# Editing a minibinder against the flagellar chaperone FliS

The target was the flagellar secretion chaperone FliS from Gammaproteobacteria.

Target sequence: MSYSAGRATQAYASVGAQSQVSAASPHRLIQLLMDGALARLAIAKGHMQRREVPQKVTAVNRTMSIIDGLRMSLDHSIDSSMSDNLENLYDYMNRRLLLANINNDIGGLDEVSSLLRELKEAWDAIPSGLQGADSNSESLTAVTM

Starting binder: SSKKKLKLEVKKEMQEYPKSVREYLESDDDDDEEELEKAVDEFIEFLKSIGVKFLGGIDEEKEKKIIRILLRELKEALKQ

Folding the sequences together gives this model.
Amino acid sequence: MSYSAGRATQAYASVGAQSQVSAASPHRLIQLLMDGALARLAIAKGHMQRREVPQKVTAVNRTMSIIDGLRMSLDHSIDSSMSDNLENLYDYMNRRLLLANINNDIGGLDEVSSLLRELKEAWDAIPSGLQGADSNSESLTAVTM
Amino acid sequence: SSKKKLKLEVKKEMQEYPKSVREYLESDDDDDEEELEKAVDEFIEFLKSIGVKFLGGIDEEKEKKIIRILLRELKEALKQ
């Protein structure tokens, strides 16, 4: 009985263990990275407000590392125009974070946080089994603009 | 708060991950680079075993970097 449950859905990466695949699906892994970045930005903002400079620098640098991971996860082979635009947006976020870190600019952290939240909102709207309003969400990785 | 929700989701979802990944995530030792690299390797093998192409055929070293970042963030989420 081990294979019959997974064969009909294997084309979508739910092969073998449908509920278990969702915890490690590409969609979920990107969600976890976005959540991590937002969490690090909130931590960085708190440290910046309290003028805890070493801890602020660490949190901003971790945020930039996660954003670089999101950039590295882009698949340019499907739609290079959309992937280029997202790569430019991630690059902008990291440039903004660098300047905010140097200048202790809370506004810069808030701007990047807002951009990430918008991206995560669009990403979360991609249905993994619900078929919602996903016209703009699937373009984030499948790359339509 | 959203931090508590993420922690609870990670706790639930990590039960589906390989044993070495769960051991890394639950470890008190943040400095154990050997345990992290073992967990990274096993997570990548896990993704292959379930047919997940996380990065659409990019090189393996880039995938390792991303998974390493991910596992570190999951571990931090569990410490909240």

All structures and changes in binding described here came from computation, not measurement.

## Step 1: F46R and K53W

The binder's Phe46, in helix 3, grazed the target's Ala24, while its loop residue Lys53 had no steady contact. The pair came out far behind the starting design in the prediction, with no reliable binding pose. A charge beside a nonpolar patch or extra bulk in the loop could have been responsible.

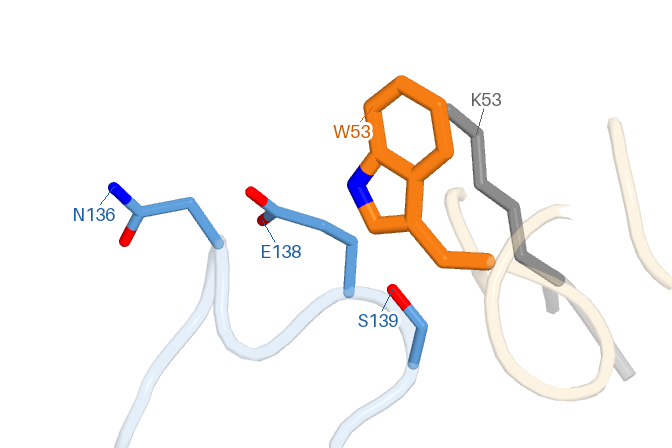
K53W with target residues Asn136, Glu138 and Ser139; close-ups show the old side chain in gray, the new one in orange and the target's residues in blue. Only one of the repeated predictions is pictured each time, with dashes for its possible hydrogen bonds; the text follows the consensus of the predictions, so the two can differ.

## Step 2: K65E and I66V

In binder helix 4, Lys65 lay against the target's Met72, and Ile66 against Met72 and Ser73. This variant came out ahead in the prediction and became the incumbent. Glu65 still touched Met72, while Val66 met Gly69 and Met72. The binder's Ile69 also picked up the target's Ser65, and its Glu16 reached Ala23. The smaller valine may have let the helix settle closer, though the charge reversal could also have contributed.

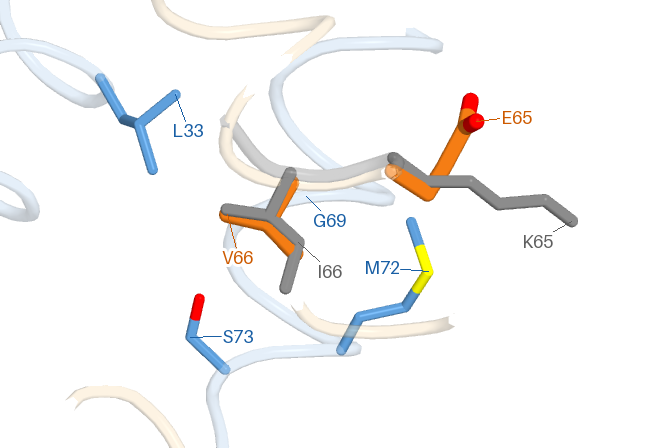
I66V and K65E with the target's Leu33, Gly69, Met72 and Ser73.

## Step 3: I69N and L74I

Further along helix 4, Ile69 rested on the target's Ser65 and Ile66, and Leu74 on its Leu32. The edits were predicted to be severely damaging, leaving no dependable pose. Asparagine was the likelier culprit, since it put a polar amide where a hydrocarbon had been, whereas isoleucine preserved leucine's size and character.

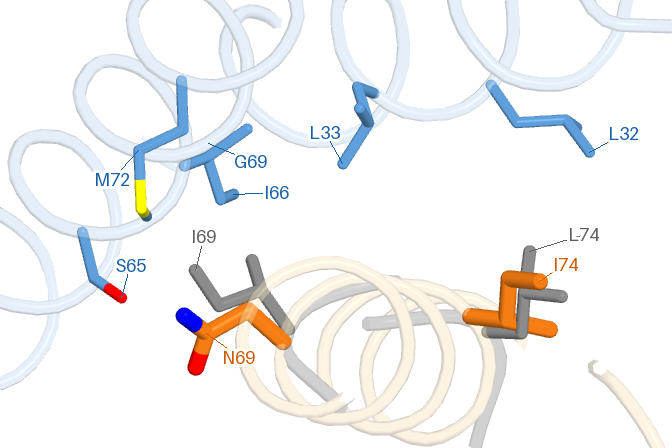
I69N and L74I, overlaid on the earlier pose, with the target's Leu32, Ser65 and Ile66.

## Step 4: I69L and L70A

The binder's Ile69 covered the target's Ser65 and Ile66, and neighboring Leu70 met Leu32 and Leu33. In the prediction, the variant fell far behind. Leu69 kept only Ser65, and Ala70 only Leu32. Helix 1 gained packing on the target's Arg28, but the binder's Leu47 lost Leu29 and Phe54 lost Ile30. The altered shapes probably left the hydrophobic center underfilled.

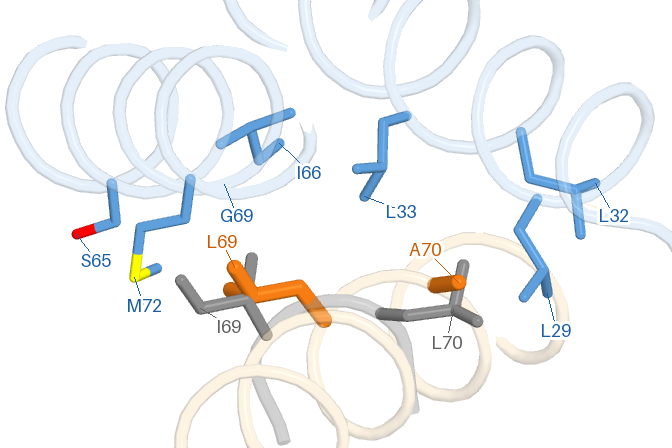
I69L and L70A with the target's Leu32, Leu33, Ser65 and Ile66.

## Step 5: K62W and V66E

Lys62 and Val66 of helix 4 both touched the target's Met72, and Val66 also lay over Gly69. Heavy damage was predicted, and no convincing complex formed. Glutamate would likely have been costly to bury in the valine's close-fitting spot, and tryptophan may have added crowding.

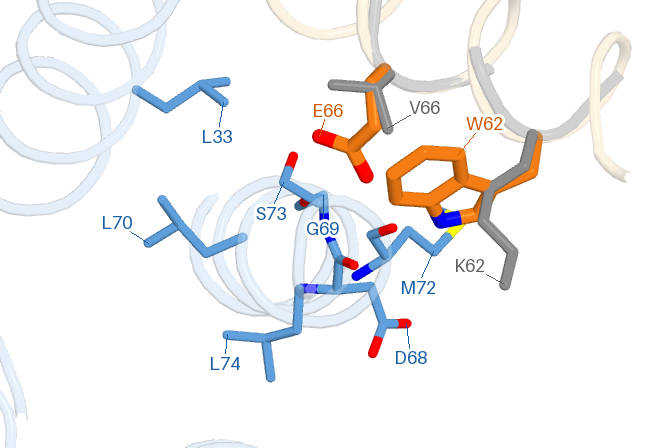
V66E and K62W, overlaid on the earlier pose, with the target's Gly69, Met72 and Ser73.

## Step 6: E9D, L47D and L55M

The binder's Glu9 formed a salt bridge with the target's Arg28 while sitting near the like-charged Asp35. Its Leu47 contacted Ala24 and Leu29, and its Leu55 contacted Ser73. The trio came out far behind in the prediction. Met55 kept Ser73, but Asp9 hardly reached Arg28 and Asp47 only brushed Leu29. Aspartate was probably too short for the first job and too polar for the second.

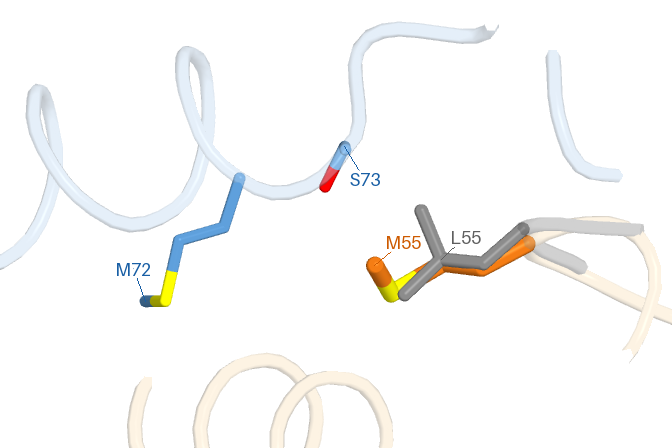
L55M with the target's Met72 and Ser73.

## Step 7: E13R and R72Y

Glu13, in binder helix 1, touched the target's Ala23 and paired with its Arg28. Arg72, in helix 4, sat near the target's similarly charged Arg62. The prediction put this variant far behind, without a trustworthy pose. Any relief from removing one repulsion was plausibly outweighed by turning a salt bridge into another.

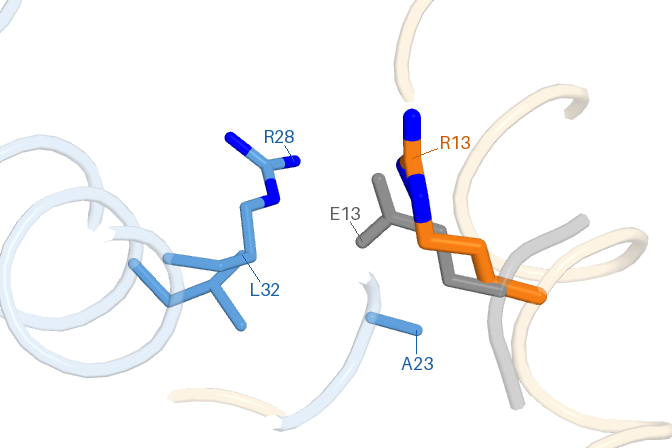
E13R, overlaid on the earlier pose, with the target's Ala23, Arg28 and Leu32.

## Step 8: E13F and V52K

Here Glu13, the partner of the target's Arg28, changed alongside Val52, a binder loop residue resting on the target's Pro26. These edits were predicted to be highly damaging, and the binder's placement became uncertain. Phenylalanine could not supply the salt bridge, and lysine was probably a poor match for the nonpolar proline ring.

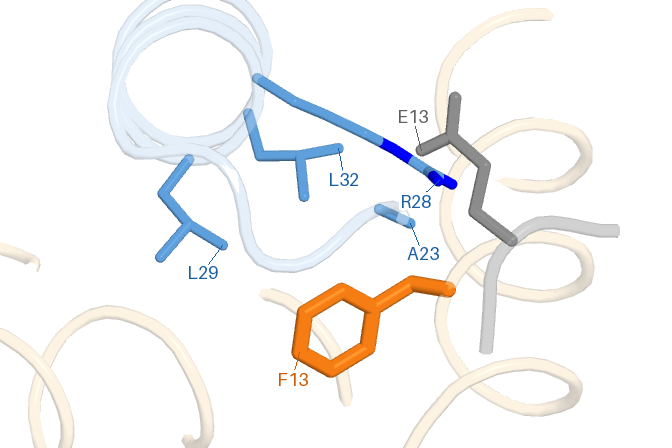
E13F with the target's Ala23, Arg28, Leu29 and Leu32.

## Step 9: E16Y, L74S and E76V

The binder's Glu16 touched the target's Ala23, its Leu74 touched Leu32, and its Glu76 lay along Arg40. The variant trailed the incumbent by a wide margin in the prediction and found no settled pose. Serine likely gave up hydrophobic cover on Leu32, and valine removed an acid beside an arginine. Tyrosine's part could not be separated.

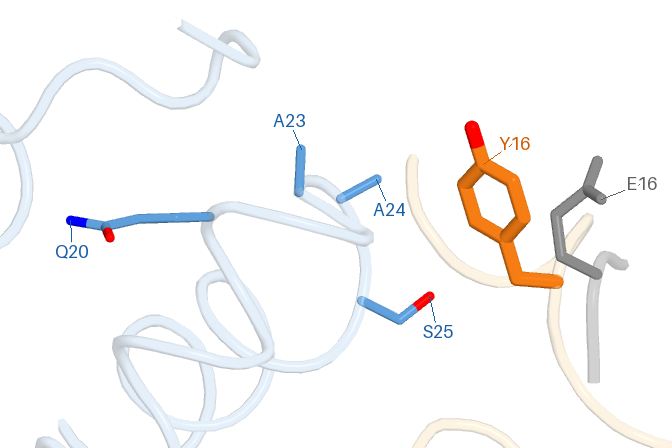
E16Y with the target's Gln20, Ala23, Ala24 and Ser25.

## Step 10: L70F and E73V

In helix 4, Leu70 met the target's Leu32 and Leu33, while Glu73 lay against Ile66 and formed a salt bridge with Arg40. The pair was predicted to be strongly damaging. Phe70 added Leu29, but the binder's Phe43 and Leu47 both lost that residue. Val73 retained only Ile66, although Glu76 gained a salt bridge to the target's Arg62. The ring may have displaced helix 3 while valine sacrificed a useful charge pair.

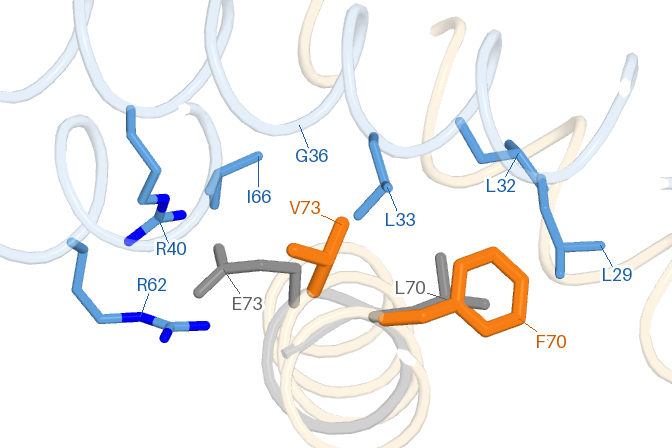
E73V and L70F with the target's Leu29, Leu32, Leu33, Arg40 and Ile66.

## Step 11: F46V and E65L

The binder's Phe46 now rested on the target's Ala24, and its Glu65 on Met72. This combination came out far behind in the prediction, with no credible pose. As in step 1, losing the aromatic ring may have weakened packing at the interface or within the binder. The contacts offered no clear reason against leucine beside methionine.

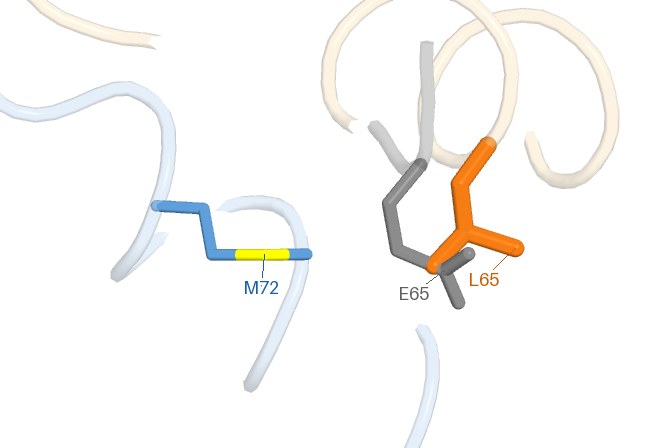
E65L with the target's Met72.

## Step 12: E13R, I69L and L70M

These edits replaced the binder's Glu13, paired with the target's Arg28, along with Ile69 on Ser65 and Ile66, and Leu70 on Leu32 and Leu33. A large loss was predicted, and the pose was unreliable. Charge repulsion at Arg28 was again a plausible cause, so the result said little about the two milder hydrophobic swaps.

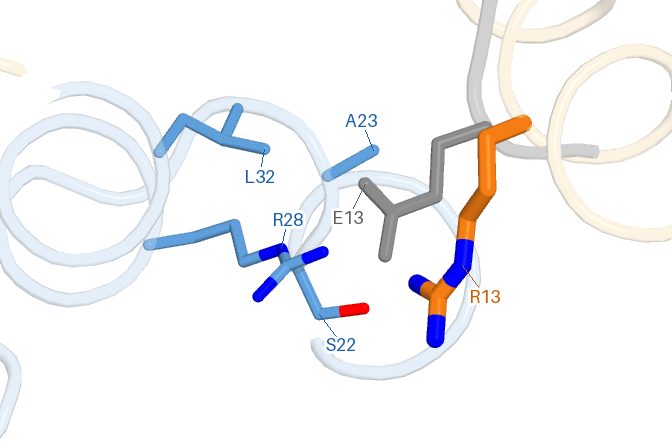
E13R, overlaid on the earlier pose, with the target's Ser22, Ala23, Arg28 and Leu32.

## Step 13: V52M and E76Q

The binder's Val52 sat on the target's Pro26, and its Glu76 against Arg40. The prediction placed the variant far behind and gave it no clear pose. Methionine, like lysine earlier, may have been too long for the proline contact. Glutamine kept glutamate's shape but lacked the charge that presumably suited Arg40.

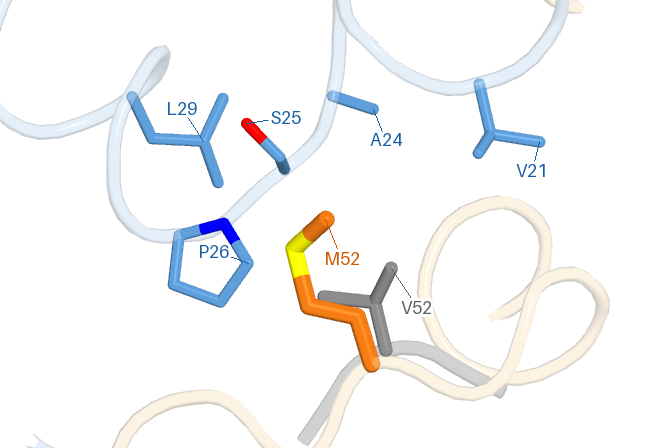
V52M, overlaid on the earlier pose, with the target's Val21, Pro26 and Leu29.

## Step 14: L47N, E76H and Q80N

The binder's Leu47 contacted the target's Ala24 and Leu29, Glu76 contacted Arg40, and terminal Gln80 skimmed Ile43. Together the edits were predicted to be very damaging, with no well-defined complex. A polar group facing Leu29 and the loss of the acid near Arg40 probably mattered more than shortening the terminal side chain.

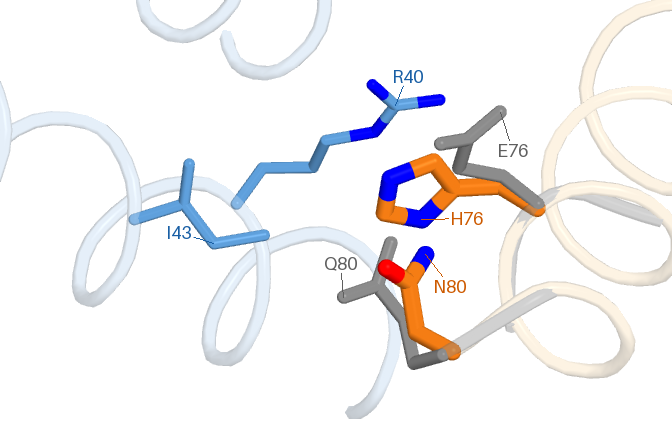
E76H and Q80N with the target's Arg40 and Ile43.

## Step 15: K53N and L55V

In the loop before helix 4, Lys53 made only glancing contact with the target's Pro26, and Leu55 leaned on Ser73. The pair was predicted to be advantageous, and the variant became the incumbent. Asn53 had no steady contact and Val55 kept Ser73, while the binder's Glu9 no longer sat close to the target's Asp35. Smaller side chains may have eased the loop's fit, but the contacts explained little of the gain.

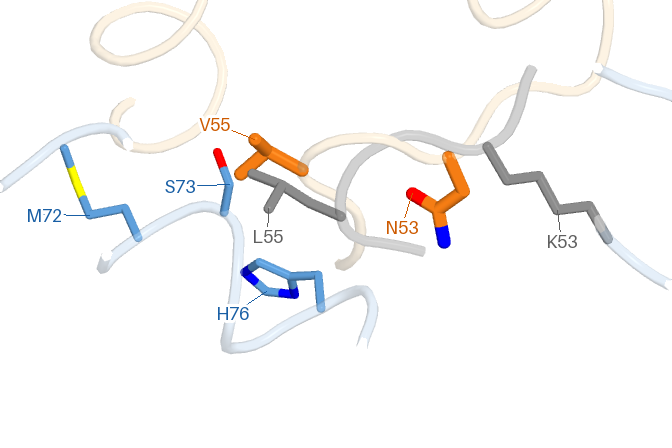
L55V and K53N with the target's Met72, Ser73 and His76.

## Step 16: D28E, G56P and L74I

The binder's loop residues Asp28 and Gly56 had no steady target contacts, and its Leu74 touched the target's Leu32. This variant came out ahead in the prediction and replaced the incumbent. Glu28 still made no steady contact and Ile74 kept Leu32, but Pro56 now lay against the target's Ser73, Leu74 and Asp75. The binder's Phe54 also gained Leu33, and Glu73 traded packing on Arg40 for Gly36.

Proline plausibly added contact surface and stiffened the loop, though it was not tested alone. The presence of L74I here also pointed to I69N as the problem in step 3.

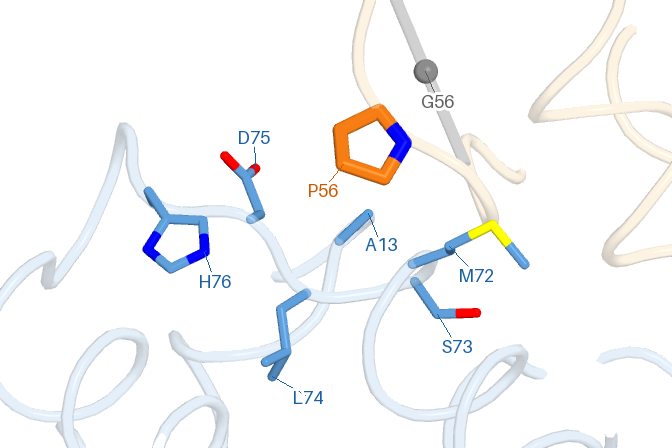
G56P with the target's Met72, Ser73, Leu74 and Asp75.

## The resulting design

The best design came from step 16 and carried D28E, K53N, L55V, G56P, K65E, I66V and L74I. It came out far ahead of the starting binder in the prediction, with a confidently modelled interface.

Final binder: SSKKKLKLEVKKEMQEYPKSVREYLESEDDDDEEELEKAVDEFIEFLKSIGVNFVPGIDEEKEKEVIRILLREIKEALKQ

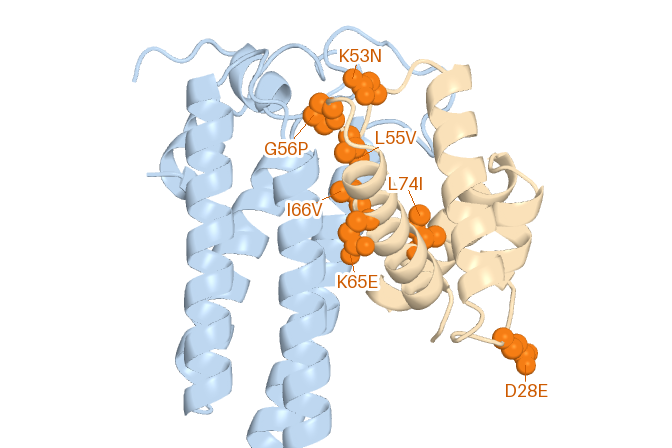
The whole final complex, with the target in pale blue, the binder in pale orange and side chains that differ from the start as orange spheres.

## What FliS wanted from a binder

Because edits came in groups, these preferences were inferences. The predictions favored a closely fitted hydrophobic center. The binder's Phe43, Leu47, Phe54, Leu70 and Ile74 covered the target's Leu29, Ile30, Leu32 and Leu33, while Phe46 met Ala24 and Ile69 met the target's Ile66. Position 74 accepted leucine or isoleucine, but every variant that changed 46, 47, 69 or 70 fell far behind.

Around that center, the predictions favored binder glutamates facing target arginines: Glu9 and Glu13 at Arg28, and Glu73 and Glu76 at Arg40 and Arg62. Compact nonpolar residues suited the remaining contacts, with the binder's Val52 on Pro26, Val66 on Met72, and Pro56 on the stretch from Ser73 to Asp75.

The predictions argued against polar or charged groups in the hydrophobic center, longer side chains at binder position 52, and shortening, neutralizing or reversing the acids that faced the target's arginines.